# Nanobody mutations against a Paenibacillus DUF2508 family protein

The target is a DUF2508 family protein from Paenibacillus.

Target sequence: MMTIWYSKKLRNQLRKERIRSELHAEIIEGVRLAHADWLRAQRMFEEAVGKDQVDYAIFLLEAAELNYQIQLKRAKQANVHRPDYDNDGEESGGAEGAATGEVL

Starting nanobody (both chains are numbered sequentially): QVQLVESGGGSVQAGGSLRLSCVASGDTDSILYMGWFRQAPGKEREGVAALTTVIVETYYADSVKGRFTVSLDNAKNTVYLQMNSLKPEDTALYYCAASKRVVPRKLYPEQWDYWGQGTQVTVSA

In silico complex, binder last:
């Protein structure tokens, strides 16, 4: 009797944890996709030739920036971030993957 | 709203290392970017390194790549700059900066909203 009741409570707990984990993964992926789109829009802007192409690329770049900001805010509000380093603070995310940010 | 306090500056000989710290306080939940800038006498302020405060991505000026590492401790709202293989040309007043917005040109100072008071780094030959 107790075993069946305990198993149902455990399954419900595991289901809630799985749903939360899946939501966090969705948020993380959304940030990564928006970041990649923003980098691609930056390259399109750098390669644009002529006033019409530059004007169009500017709008695409601005939209990609806003979407990336929206995804970062969503992640921050959901408290979705990598576990921080212990007290010494080393081993941050990614020695590289940095866009060549200064080009902007 | 957001206050930034740098520490860890000092004097060191060329080839040495220093670690800068910047503690953020106030409305820190809204900060999306933190970064480090520097200004040598008679020069314009320039970007050194930056990162996102969530799902961390890092960015570096070419002049410091491979020598400097930016990192974040979200629990303490603290960003660090580990500076290795220091050169006399790294001598500058180093500033911490923060932004509540996406910063398109992360290493351009005009796009950042919040600034610390600066900490001096001096590298002797």
């Amino acid at each position: 009797m107790m075993t069946i009741w305990y198993s149902k409570k455990l399954r419900n707990q595991l289901r809630k944890e799985r749903i939360r984990s899946e939501l966090h993964a969705e948020i993380i992926e959304g940030v990564r996709l928006a970041h990649a789109d923003w980098l691609r829009a930056q390259r399109m802007f750098e390669e644009a030739v002529g006033k019409d192409q530059v004007d169009y690329a500017i709008f695409l770049l601005e939209a990609a920036e806003l979407n990336y900001q929206i995804q970062l805010k969503r992640a921050k509000q959901a408290n979705v971030h990598r576990p921080d380093y212990d007290n010494d603070g080393e081993e941050s995310g990614g020695a590289e993957g940095a866009a060549t940010g200064e080009v902007l | 709203q957001v206050q930034l306090v740098e520490s860890g500056g000092g004097s060191v000989q060329a080839g040495g290392s220093l670690r800068l710290s910047c503690v953020a306080s106030g409305d820190t939940d809204s900060i999306l970017y933190m970064g480090w800038f520097r200004q040598a006498p008679g020069k314009e302020r320039e970007g050194v390194a930056a990162l996102t405060t969530v799902i961390v991505e890092t960015y570096y000026a070419d002049s410091v790549k491979g020598r400097f590492t930016v990192s974040l401790d979200n629990a303490k709202n603290t960003v660090y700059l580990q500076m290795n293989s220091l050169k006399p040309e790294d001598t500058a007043l180093y500033y911490c900066a923060a932004s509540k917005r996406v910063v398109p040109r992360k290493l351009y100072p005009e796009q950042w909203d919040y600034w610390g008071q600066g900490t001096q780094v001096t590298v002797s030959a």

All structures and outcomes here are computed predictions, and no affinity has been measured.

## CDR2 and position 104 of CDR3

The first mutant changes the nanobody's Val54 to Trp and Val56 to Ala, and it ranks worse than the starting design. It adds bulk at one CDR2 position and trims another, but neither design can be placed reliably on the target, so contacts offer no explanation.

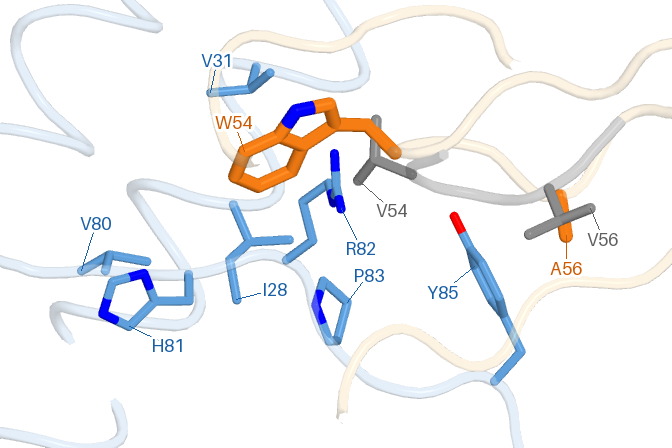
Val54 to Trp and Val56 to Ala near target Val80, His81 and Arg82, with old side chains gray, new ones orange and target residues blue. Each close-up shows one of several predicted models, with close polar atoms joined by dashes; the text counts only contacts that most of the models share.

Leu32 to Asp in CDR1, together with Pro104 to Ala in CDR3, is predicted to be deleterious. The placement remains uncertain, and the two effects cannot be separated.

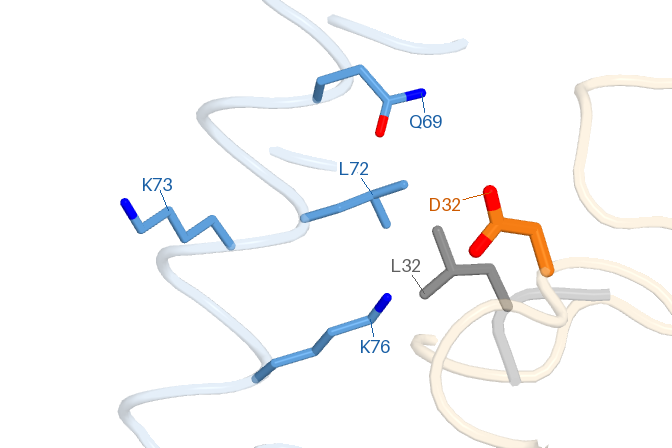
Leu32 to Asp, with target Gln69, Leu72, Lys73 and Lys76.

Val56 to Phe alone is predicted to be neutral. The added ring does not settle the nanobody on a site, and the starting sequence remains the working design.

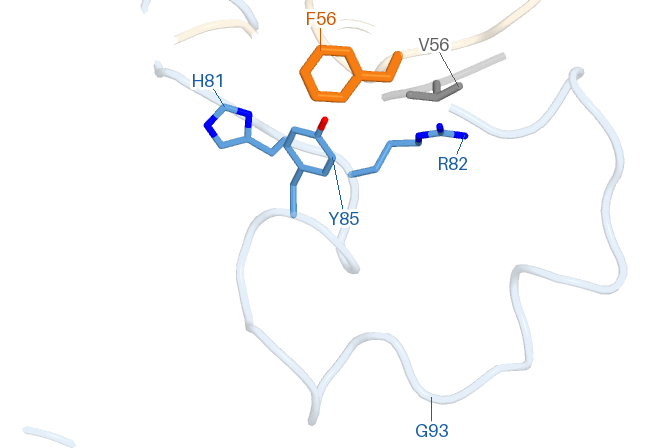
Val56 to Phe, with target His81, Arg82 and Tyr85.

Val56 to Phe combined with Pro104 to Arg ranks better. A defined complex now appears, with Phe56 against target His81 and Arg82. Arg104 lies along Trp38 and Leu61 on the target's helices and forms a salt bridge with its Glu65. Since Phe56 alone made no difference, the arginine appears to drive the gain, though it may need the ring's help. Both mutations enter the working design.

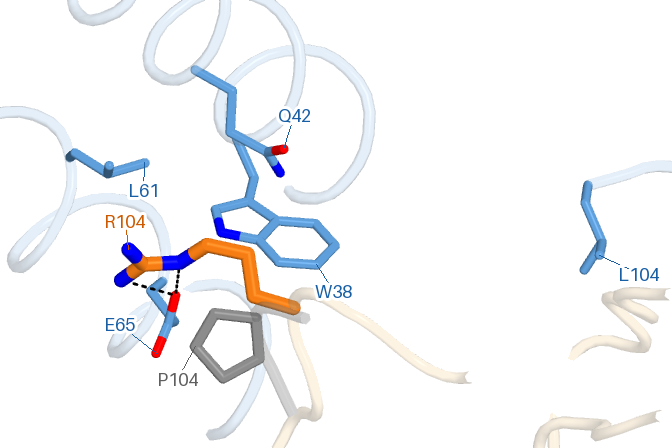
Pro104 to Arg, with target Trp38, Gln42, Leu61 and Glu65.

Pairing Val54 to Phe with Arg104 to Lys is expected to reduce affinity sharply. Val54 rests against target Ala75 and Lys76, where a ring may be too large. Lysine keeps the charge at 104 but lacks arginine's flat guanidinium group for meeting target Glu65 and Trp38. The mutant has no reliable placement, and either mutation could be responsible.

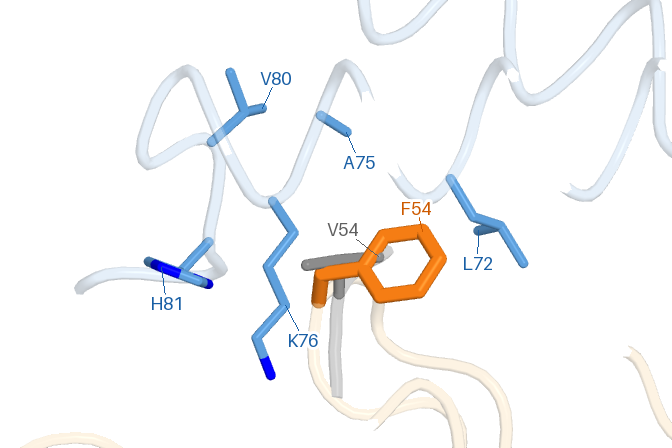
Val54 to Phe, overlaid on the earlier complex, with target Leu72, Ala75 and Lys76.

## Position 32 of CDR1

With Leu32 to Glu, the nanobody ranks far worse. The leucine sits against target Leu72 and Lys73, and without it the model no longer settles on an arrangement. An acid might seem a good partner for lysine, but the result suggests that this patch needs nonpolar contact more than an opposite charge.

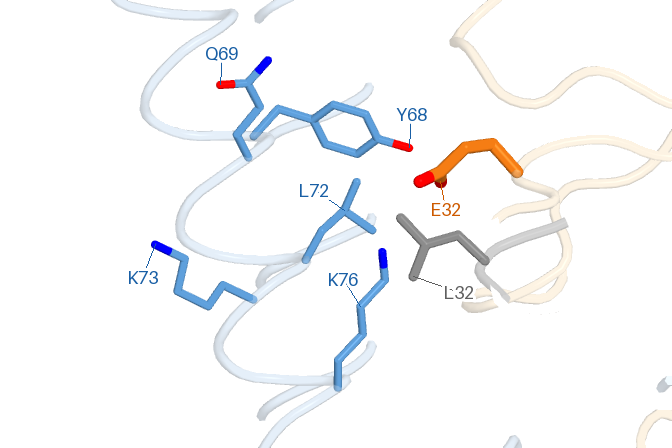
Leu32 to Glu, with target Gln69, Leu72, Lys73 and Lys76.

Leu32 to Tyr is predicted to be deleterious, though less severely. Tyrosine offers a nonpolar ring to target Leu72 and Lys73, yet the placement again becomes uncertain. Leucine's size and branched shape probably matter too, and it stays.

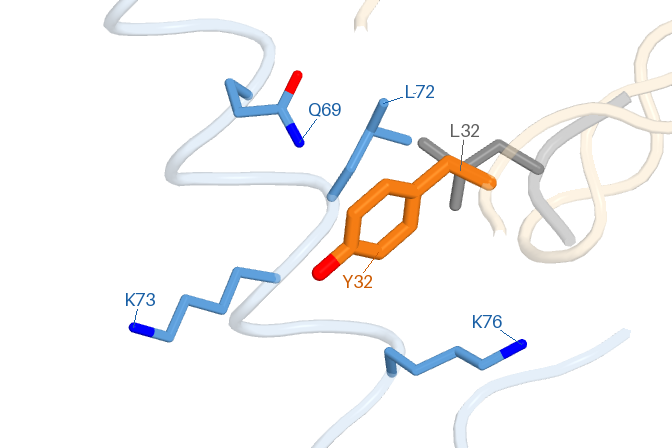
Leu32 to Tyr, with target Gln69, Leu72, Lys73 and Lys76.

## CDR3 on the helices and the neighbouring CDR2

Thr58 to Tyr with Val102 to Ser is expected to reduce affinity greatly. Thr58 has no consistent partner, whereas Val102 nestles among target Trp38, Glu65, Tyr68 and Gln69, its backbone hydrogen bonding to Gln69. The mutant lacks a well-defined complex. A small polar serine would plausibly leave this partly aromatic site underfilled, but Tyr58 may share the blame.

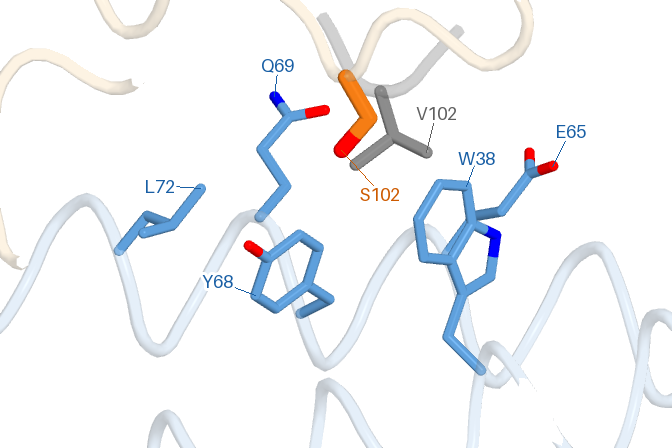
Val102 to Ser, with target Trp38, Glu65, Tyr68 and Gln69.

The Arg104 to His mutant ranks worse and cannot be positioned with confidence. Histidine is shorter and mostly uncharged, so it probably cannot both cover target Trp38 and Leu61 and pair with Glu65 as arginine does.

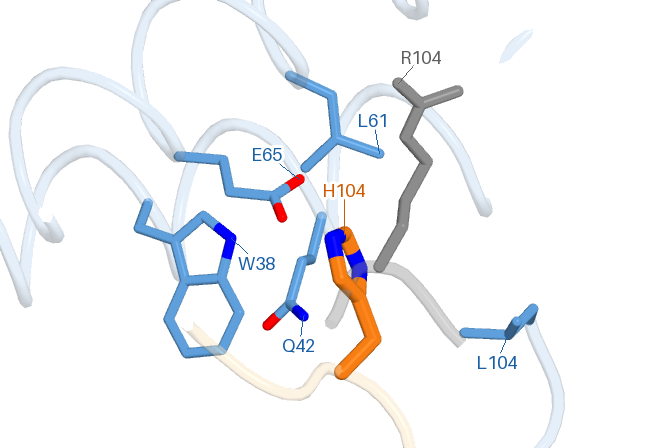
Arg104 to His, with target Trp38, Gln42, Leu61 and Glu65.

Ile55 to Pro plus Phe56 to Gly is predicted to be strongly deleterious. Ile55 only grazes target Ile28, Val31 and Val80, while Phe56 leans on target His81 and Arg82. The pair removes the ring and may reshape the CDR2 backbone. No dependable complex results, and neither mutation can be singled out.

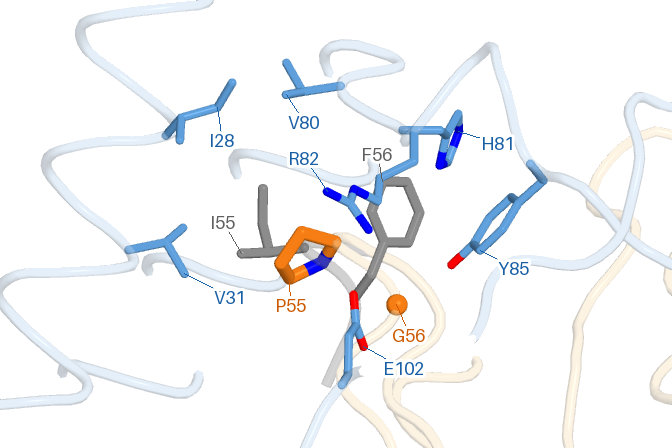
Ile55 to Pro and Phe56 to Gly, overlaid on the earlier complex, with target Ile28, Val31, His81 and Arg82.

Val102 to Leu ranks far worse. Although the side chain stays hydrophobic, the model loses its defined placement. The site between target Trp38 and Tyr68 seems closely matched to valine, and a longer side chain might push the nanobody's backbone away from target Gln69.

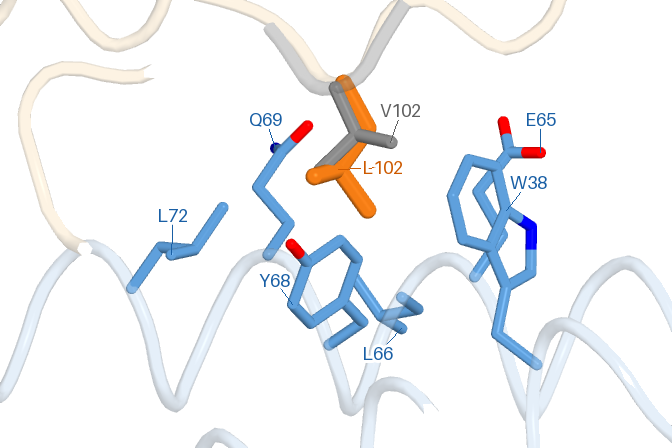
Val102 to Leu, overlaid on the earlier complex, with target Trp38, Glu65, Tyr68 and Gln69.

Changing Thr53 to Gln is expected to reduce affinity. Threonine hydrogen bonds to target Lys76, while the mutant's position is uncertain. Glutamine can also accept a hydrogen bond, but its polar group may reach too far for this partner.

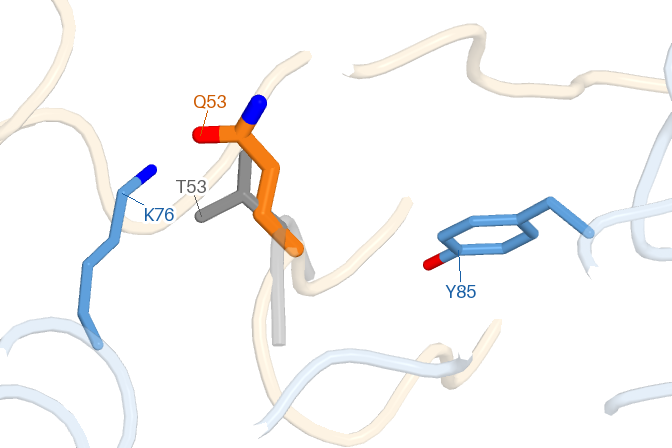
Thr53 to Gln, overlaid on the earlier complex, with target Lys76 and Tyr85.

Lys106 to Pro is predicted to be beneficial and joins the working design. The lysine only brushes target Trp38, the proline has no lasting contact, and the nanobody shifts on the target. Direct contacts do not explain the gain, although proline may stiffen CDR3 just beyond Arg104.

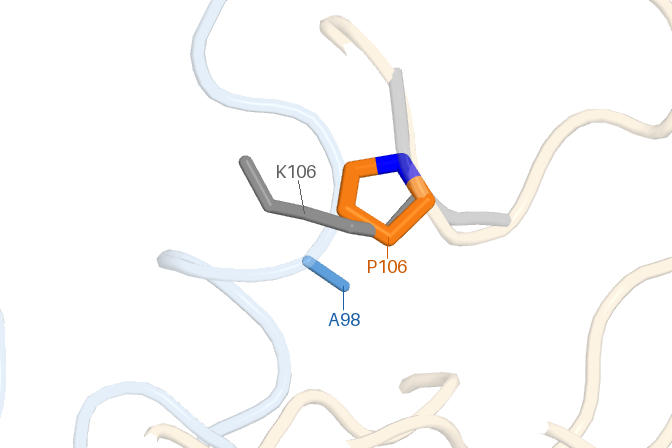
Lys106 to Pro, with the old nanobody overlaid on the new complex and target Ala98 drawn.

## CDR2 at the target's loop and position 100 of CDR3

Val54 to Gln ranks better and is carried forward. Valine touches target Leu72, Ala75 and Lys76. Glutamine gives up Leu72 but extends to Val80 and His81 in the target's loop, hydrogen bonding to the Val80 backbone. As the nanobody shifts, Leu32 gains target Gln69, and Phe56 gains target Ile28 and Val31. These additions seem to outweigh the loss of Thr53's bond to target Lys76 and Ile55's contact with target Val31.

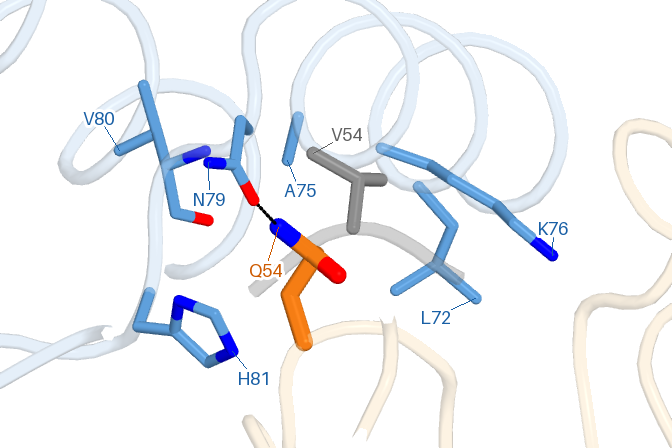
Val54 to Gln, with target Ala75, Lys76, Val80 and His81.

Gln54 to Pro is expected to enhance affinity further, and it becomes the working design. Proline cannot keep the bond to target Val80, but it regains Leu72 while staying against Ala75, Lys76 and His81. The nanobody moves again: Thr53 recovers its bond to target Lys76, Ile55 forms a backbone-to-backbone hydrogen bond with target Arg82, and Phe56 reaches target Val80. Framework Asn74 loses a bond to target His81. Proline may hold CDR2 in a shape that lets its neighbours engage.

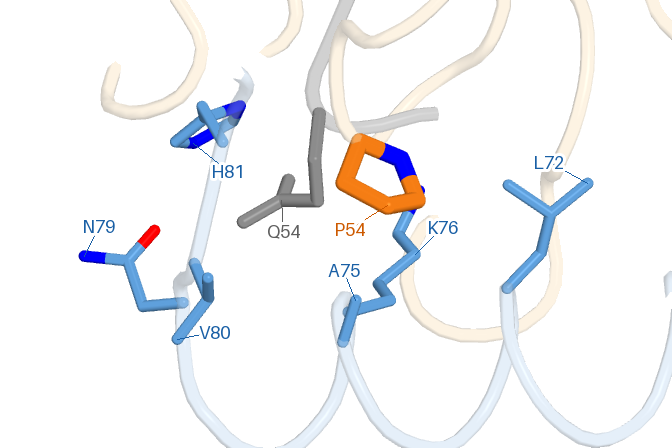
Gln54 to Pro, with target Leu72, Ala75, Lys76 and His81.

Returning Phe56 to Val is predicted to be highly deleterious. The ring fills a largely hydrophobic site formed by target Ile28, Val31, Ala75, Val80, His81 and Arg82, where valine holds no consistent contact. In the shifted complex, Pro54 picks up target Val80 and Ile55 picks up target Val31. However, Thr52 leaves target Leu72, and Ile55 loses both target Tyr85 and the bond to Arg82. Phe56, neutral in the starting design, now appears to anchor the loop, so it stays.

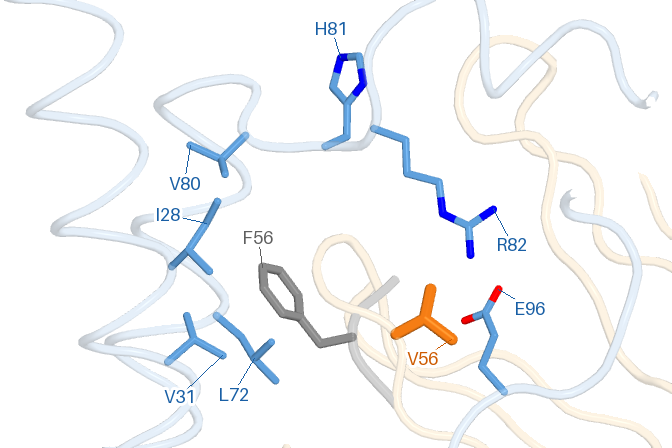
Phe56 to Val, with target Ile28, Val31, Val80, His81 and Arg82.

Lys100 to Arg ranks about the same. Both side chains merely skim target Gln69, so exchanging one positive residue for another changes little, and Lys100 is retained.

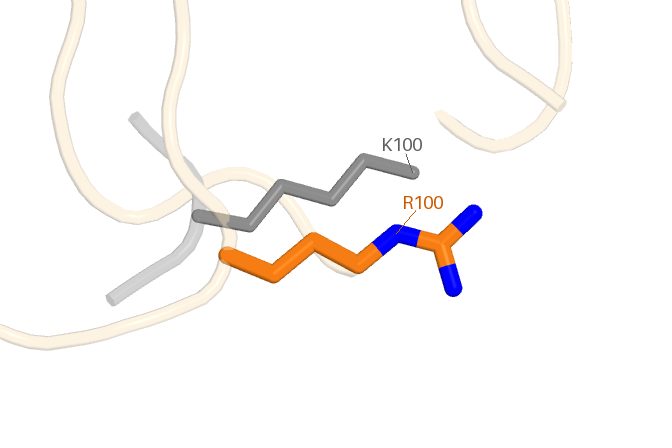
Lys100 to Arg, with no target residue close enough to be drawn.

## What the target wants from a binder

The best design carries Val54 to Pro, Val56 to Phe, Pro104 to Arg and Lys106 to Pro. It ranks far better than the start, and its interface is predicted with confidence.

Final nanobody: QVQLVESGGGSVQAGGSLRLSCVASGDTDSILYMGWFRQAPGKEREGVAALTTPIFETYYADSVKGRFTVSLDNAKNTVYLQMNSLKPEDTALYYCAASKRVVRRPLYPEQWDYWGQGTQVTVSA

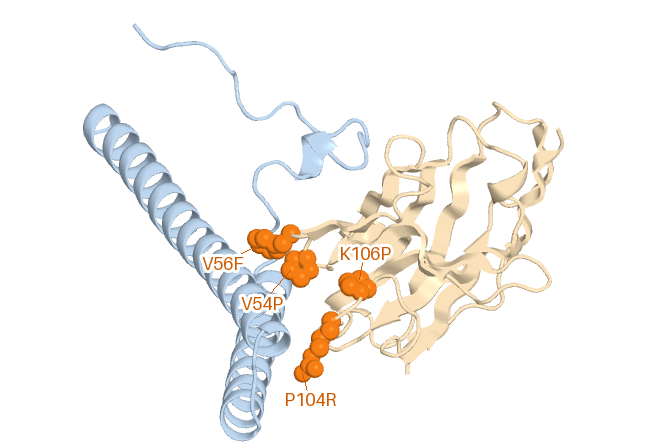
The final complex, with the target pale blue, the nanobody pale orange and the side chains that differ from the start as orange spheres.

On the target's helices, the predictions favor a compact hydrophobic valine at nanobody position 102, beside target Trp38 and Tyr68, and arginine at 104 to cover target Trp38 and Leu61 and pair with Glu65. Leucine suits position 32, against target Leu72 and Lys73. Proline is favored at 106, apparently for an indirect reason.

Toward the target's loop, they favor a large aromatic side chain at 56, between target Ile28, Val31 and residues 80 to 82. Position 54 does best with proline, followed by glutamine, and position 53 prefers threonine to glutamine. Hydrogen bonds complete the modelled interface: the backbones of Thr28, Ile31 and Thr53 meet target Lys76, that of Ile55 meets target His81 and Arg82, and the nanobody's Asn74 bonds to target Asn79.

The predictions argue against glutamate or tyrosine at 32, leucine at 102, histidine at 104 and a small side chain at 56. Large aromatics at 54 also fare poorly, although they appear only alongside other mutations.